# Side-chain edits in a minibinder modelled against a PemK/MazF family toxin

A tryptophan, flanked by strand and loop residues, marked the binding site on the target, a type II toxin-antitoxin system PemK/MazF family toxin from Streptococcaceae. All structures and binding effects below were computed, and experiments might show otherwise.

Target sequence: MTERTEKQRLLNDWATKKGRIALDFFRLRSGMSWWEKEKGDIFWCDLGENIGQETSKKRPVVVLSSSKRNKRLSHITVAPITSTIKYKKIGDVTSGLKYPFHFLMKSNVYRFLDNDSVIKLEQLRTISKNRLDGYPIGKLSDEDLKIINKKISNFLDL

Starting 66-residue minibinder: GANYMREISEMAMENGFKMAVYNKDGKVWVVLGKDGKEYVFSAKNARDLYKKVKAFIEEYRRLMRQ

Each variant was made from, and compared with, the best design so far, termed the baseline. All edits were in the binder.

## 1. R6V + V21T + V28W

In the binder's first helix, Arg6 rested on target Trp44, near the like charge of Lys58. On the binder's strands, Val21 touched target Ile137, and Val28 touched Arg111 and Phe112. In the presence of these edits, predicted binding appeared greatly diminished, and the starting design was kept. No reliable pose emerged. A shortened side chain, a new hydroxyl at a nonpolar contact or a bulky indole could each have been responsible.

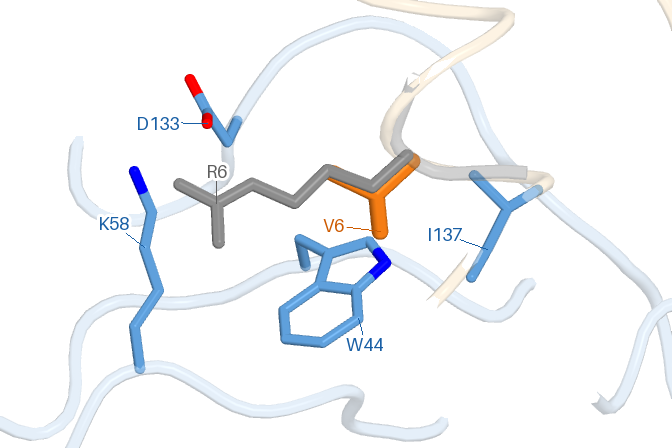
R6V overlaid on the earlier pose near target Trp44, Lys58, Asp133 and Ile137, with the old side chain gray, the new one orange and target residues blue. In every panel, a dashed line is a polar contact in that particular model; only those that persist from model to model count as bonds in the text.

## 2. G1S + K27E

The binder's N-terminal Gly1 shared a backbone hydrogen bond with target Asp114, while Lys27, on the second strand, grazed target Arg111. When both edits were introduced, predicted binding improved, and this variant became the baseline. Ser1 kept the bond and Glu27 remained peripheral, so the contacts did not explain the gain. Charge reversal near Arg111 may have helped, but neither edit was tested alone.

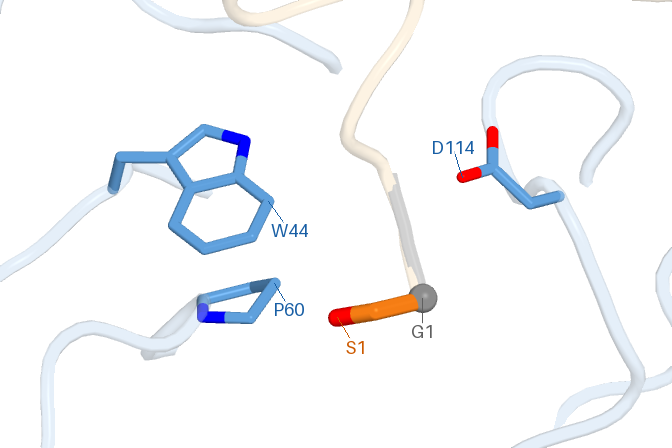
G1S with target Trp44, Pro60 and Asp114.

## 3. E10Q

Glu10, in the binder's first helix, lay near target Asp133, another negative charge. The E10Q form was predicted to perform on a par with the baseline and was not retained. The neutral glutamine made no lasting target contact, suggesting that removing the repulsion was worth little by itself.

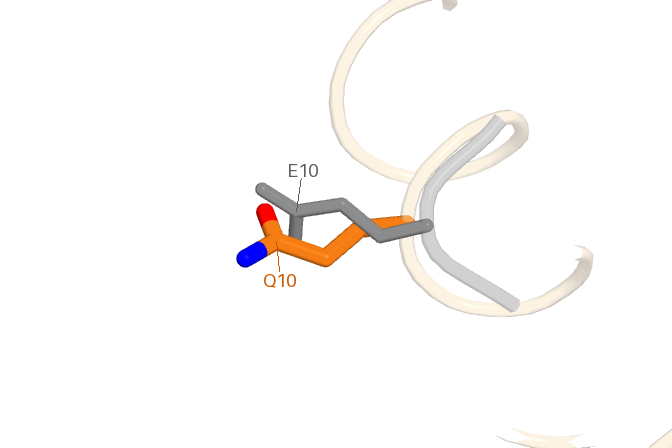
E10Q, with no target residue close enough to be drawn.

## 4. M5W + F17Y + A46V

Binder Met5, in the first helix, lay against target Phe112 and Ile137, and the loop backbone at Phe17 bonded to target Tyr135. Ala46, in the second helix, touched target Phe112 and shared a backbone hydrogen bond with Arg111. With these edits, predicted affinity was sharply lowered, and the baseline stood. The complex could not be modelled with confidence. All three side chains had grown, making crowding plausible, although its source was unresolved.

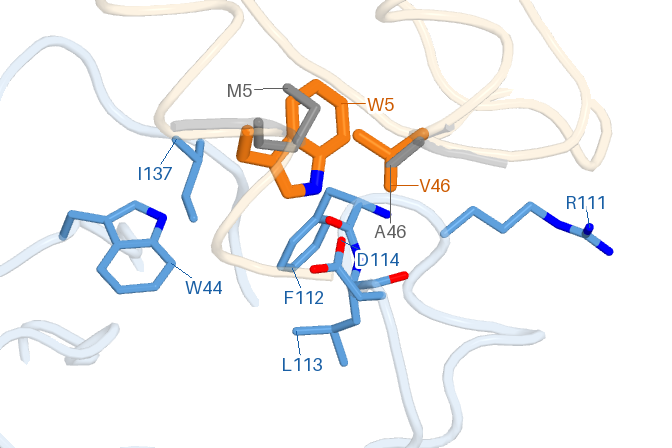
M5W and A46V overlaid on the earlier pose near target Arg111, Phe112 and Ile137.

## 5. R6H + S9N + E10Q

Along the binder's first helix, Arg6 touched target Trp44, Ser9 bonded to the backbone of target Tyr135, and Glu10 lay near target Asp133. In the presence of these edits, modelled binding appeared enhanced, and all three were carried forward.

His6 stayed on Trp44, and Gln10 only brushed Asp133. Asn9 hydrogen-bonded to the backbones of both Asp133 and Tyr135 and rested against target Gly134. Binder Lys18 gained contact with Tyr135, while the binder's Asn3 lost its Trp44 contact and Phe17 its bond to Tyr135. An amide can both donate and accept hydrogen bonds, making Asn9 a plausible contributor, though its effect was not isolated.

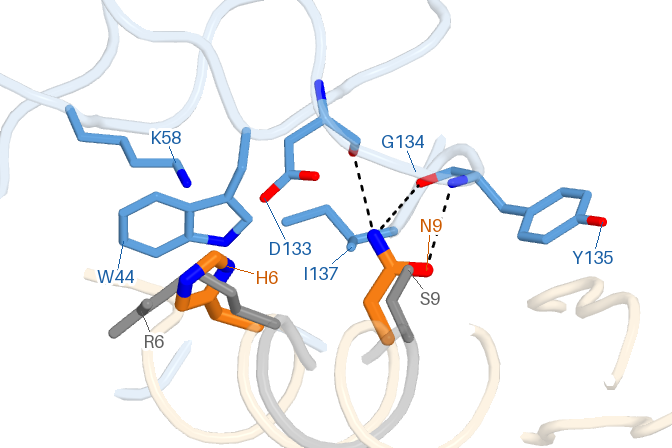
S9N and R6H with target Trp44, Asp133, Gly134 and Tyr135.

## 6. Q10H

Binder Gln10 made only marginal contact with target Asp133. When Q10H was introduced, predicted binding was essentially unchanged, and glutamine was kept. His10 formed a hydrogen bond to Asp133, but such a bond may have done little more than replace one to water.

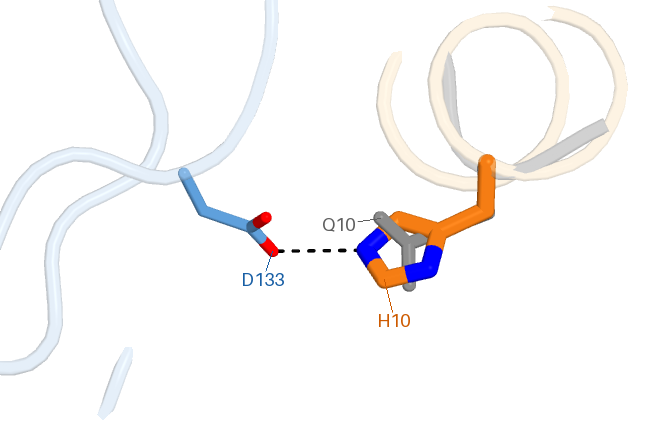
Q10H with target Asp133.

## 7. G26E + N45A

Both binder positions lay in loops beside target Arg111, which Gly26 bonded through its backbone and Asn45 scarcely touched. This form was predicted to perform far worse than the baseline and was discarded. No dependable pose was found. Glycine permits turn geometries that strain other residues, which may have outweighed any attraction between glutamate and Arg111, although N45A could also have contributed.

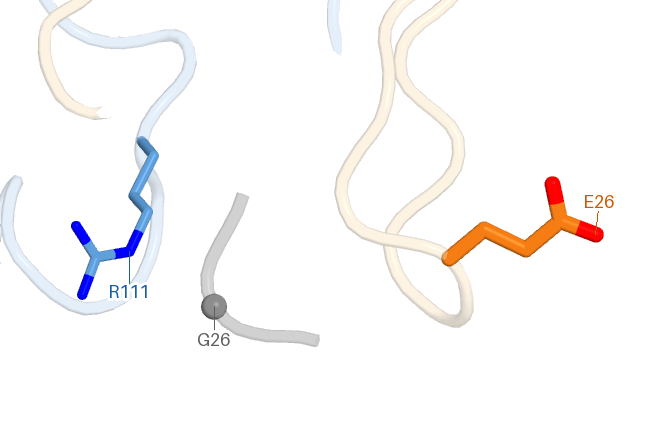
G26E overlaid on the earlier pose near target Arg111.

## 8. A46I

Binder Ala46 held its methyl group against target Phe112 and its backbone against that of Arg111. With isoleucine in its place, predicted affinity fell steeply, so alanine was retained. The model gave no trustworthy pose. A backbone hydrogen bond requires close approach, and the larger, branched side chain probably held the chains apart.

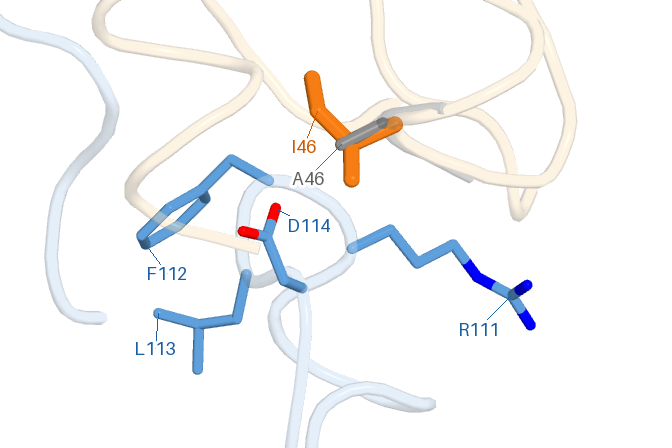
A46I overlaid on the earlier pose near target Arg111, Phe112, Leu113 and Asp114.

## 9. A2V + K44H + A46L

Near the binder's N-terminus, Ala2 touched target Trp44 and bonded to it through its own backbone. The loop backbone at binder Lys44 bonded to target Arg111, and Ala46 met Arg111 and Phe112. In the presence of these edits, computed binding appeared much diminished, and none was kept. The binder had no well-defined placement. Two closely fitted alanines had been enlarged, and either might have been obstructive.

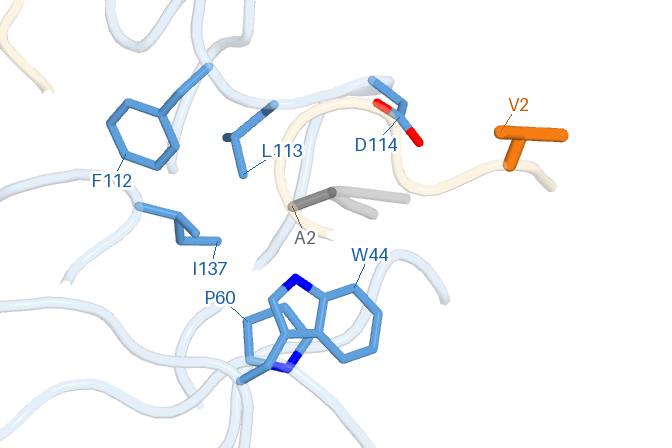
A2V overlaid on the earlier pose near target Trp44, Pro60 and Asp114.

## 10. N23Q

Asn23, on the binder's first strand, had initially bonded to the backbones of target Val109 and Arg111, but in the current baseline it merely skimmed that loop from Val109 to Phe112. When N23Q was introduced, predicted binding improved, giving a new baseline. Gln23 formed both hydrogen bonds and lay against target Tyr110 and Arg111. The extra methylene apparently gave the amide the reach it needed.

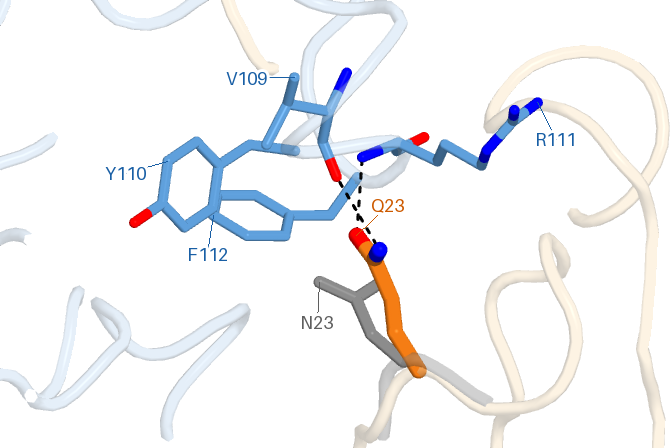
N23Q with target Val109, Tyr110, Arg111 and Phe112.

## 11. N9E

Binder Asn9 bonded to the backbones of target Asp133 and Tyr135 and touched Gly134. The N9E form was predicted to perform much worse than the baseline and was dropped. It yielded no credible pose. Unlike serine or asparagine, a charged glutamate side chain cannot donate a hydrogen bond, and it would probably have been repelled by Asp133.

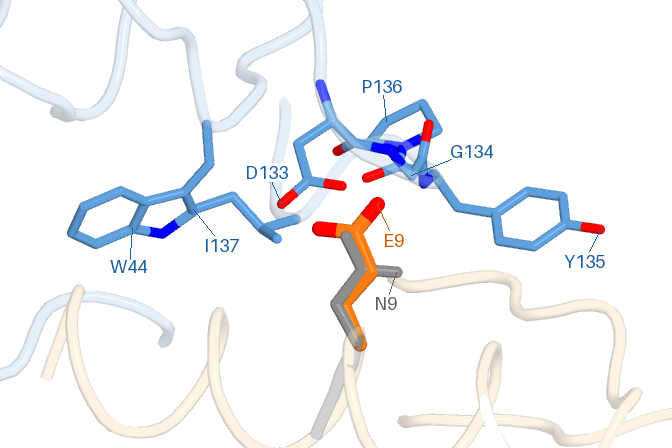
N9E overlaid on the earlier pose near target Asp133, Gly134 and Tyr135.

## 12. S1W + Q10K

In this baseline, binder Ser1 touched target Ser83 while keeping its backbone bond to Asp114, and Gln10 hydrogen-bonded to target Asp133. With both edits, predicted affinity was markedly lowered, and the baseline was unchanged. No pose could be assigned confidently. Position 10 had accepted several residues and lysine could complement Asp133, so the bulk of Trp1 was the likelier, though unproven, cause.

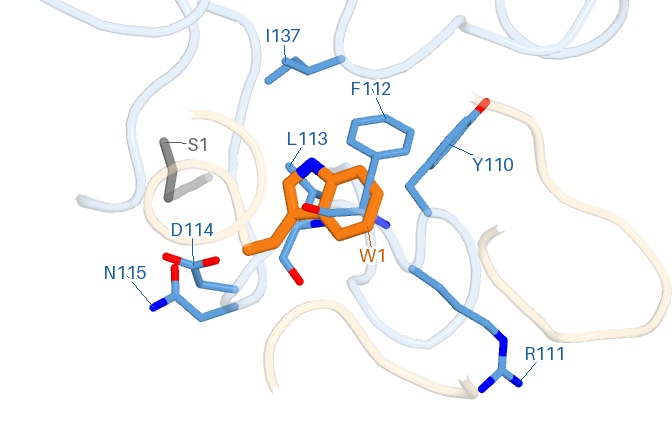
S1W overlaid on the earlier pose near target Leu113, Asp114 and Asn115.

## 13. A2I + N3D + M5L

At the start of the binder, Ala2 met target Trp44, the Asn3 backbone bonded to target Asp114, and Met5 contacted target Phe112 and Ile137. In the presence of these edits, modelled binding appeared severely diminished, and they were set aside. The pose was too uncertain to interpret. Branching at positions 2 and 5, or a new negative charge beside Asp114, could have accounted for the loss.

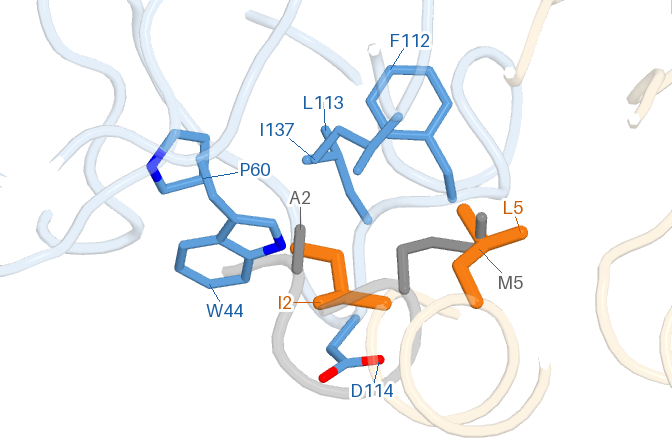
A2I and M5L with target Trp44, Phe112, Asp114 and Ile137.

## 14. A46L

Binder Ala46 still sat against target Phe112, with its backbone bonded to that of Arg111. When A46L was introduced alone, predicted binding was greatly weakened, and alanine again stayed. No reliable pose remained. Leucine suits helices better than isoleucine does, so their shared result pointed to size as the problem. This edit could also have sufficed to explain variant 9.

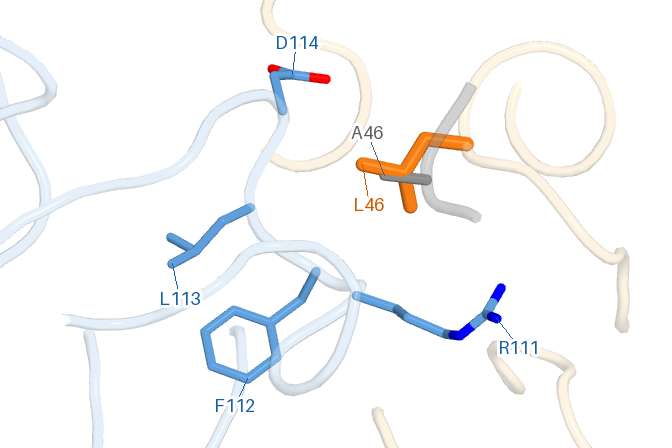
A46L with target Arg111, Phe112, Leu113 and Asp114.

## 15. K44Q

Binder Lys44 engaged target Arg111 through its loop backbone. The K44Q form was predicted to perform about as well as the baseline and was not adopted. Gln44 preserved the bond, consistent with a contact that needed no particular side-chain charge.

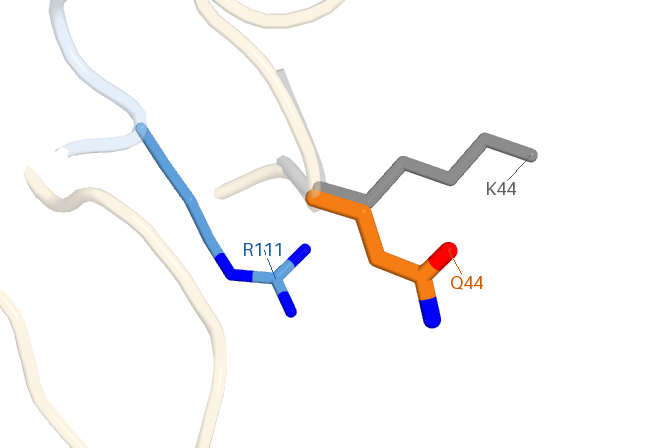
K44Q with target Arg111.

## 16. S1T + V21Y

Binder Ser1 contacted target Ser83 and Asp114, and Val21 rested on target Ile137. With these edits, predicted affinity was lowered substantially, and neither was kept. Thr1 lost both contacts and only grazed target Trp44, whereas Tyr21 spread across target Phe112, Ile137 and Gly138. Binder Asn9 lost its bond to the Asp133 backbone, and Gln23 its contact with Tyr110. The aromatic ring may have shifted the binder, trading hydrogen bonds for packing, but threonine could also have dislodged the terminus.

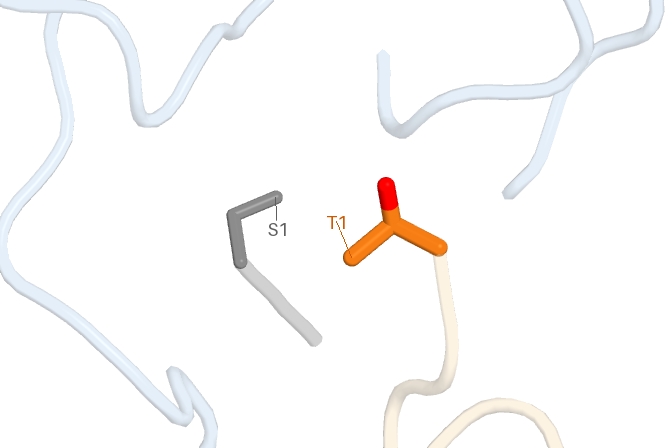
S1T with the old binder overlaid on the new pose and no target residue close enough to be drawn.

## 17. K44R

The backbone of binder Lys44 remained bonded to target Arg111. In the presence of K44R, computed binding appeared unaffected, and lysine was retained. Arg44 kept the bond while placing its positive charge near Arg111. As with glutamine, the backbone seemed to matter more than the side chain.

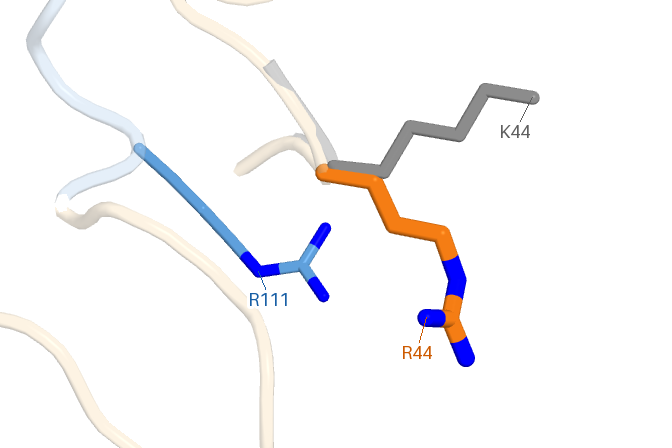
K44R with target Arg111.

## 18. M5N

Binder Met5 bridged the hydrophobic target residues Phe112 and Ile137. When M5N was introduced, predicted binding was strongly weakened, so methionine stayed. The complex lacked a dependable pose. A short, polar amide probably could not fill this nonpolar space. Together with the variants containing tryptophan or leucine here, this suggested a preference for a long, flexible, nonpolar chain.

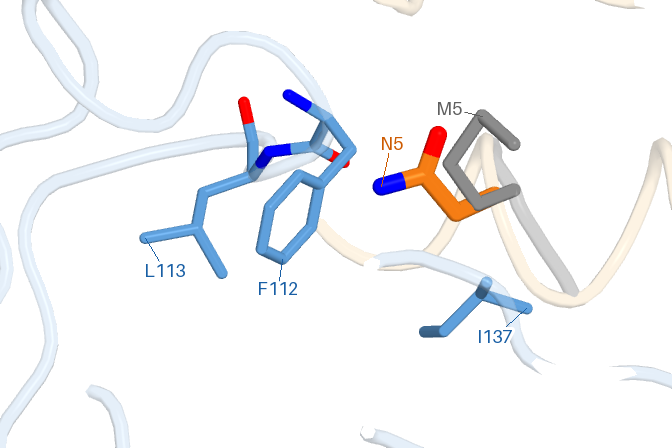
M5N overlaid on the earlier pose near target Phe112, Leu113 and Ile137.

## 19. N3L

Asn3, at the start of the binder's first helix, bonded to target Asp114 through its backbone. The N3L form was predicted to perform far worse than the baseline and was not kept. No convincing pose was obtained. The backbone contact alone did not explain this, but asparagine often caps helices, and leucine may have disturbed the geometry presented to Asp114.

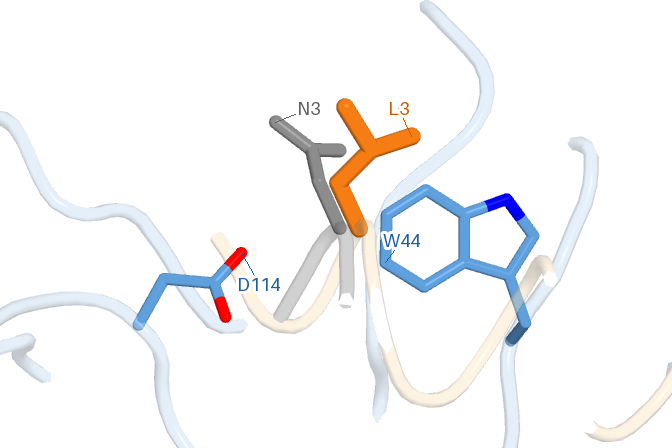
N3L with target Trp44 and Asp114.

## The best design and the target's preferences

Variant 10, carrying G1S + R6H + S9N + E10Q + N23Q + K27E, was the best overall. It had a confidently modelled interface and far better predicted binding than the starting design.

Final sequence: SANYMHEINQMAMENGFKMAVYQKDGEVWVVLGKDGKEYVFSAKNARDLYKKVKAFIEEYRRLMRQ

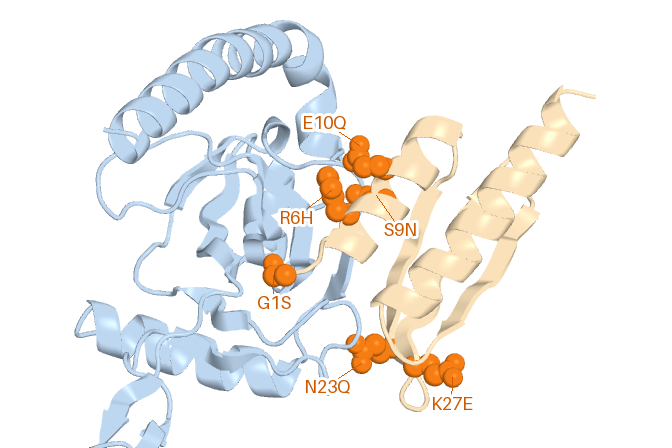
The final complex, with the target pale blue, the binder pale orange and side chains differing from the start as orange spheres.

The predictions favored binder amides able to reach the backbone of two target loops: Asn9 for Asp133 and Tyr135, and Gln23 for Val109 and Arg111. They also favored keeping flexible, nonpolar Met5 against target Phe112 and Ile137, small Ala46 where the backbones met, and Asn3 beside target Asp114.

Evidence from combined edits was less direct, but supported compact residues at binder positions 1 and 2, histidine at 6 against target Trp44, valines at 21 and 28, and glycine at 26. Positions 10 and 44 tolerated several polar side chains. The changes to avoid, according to the predictions, were added bulk at close backbone contacts, an acid at position 9, a short polar residue at position 5 and leucine at position 3.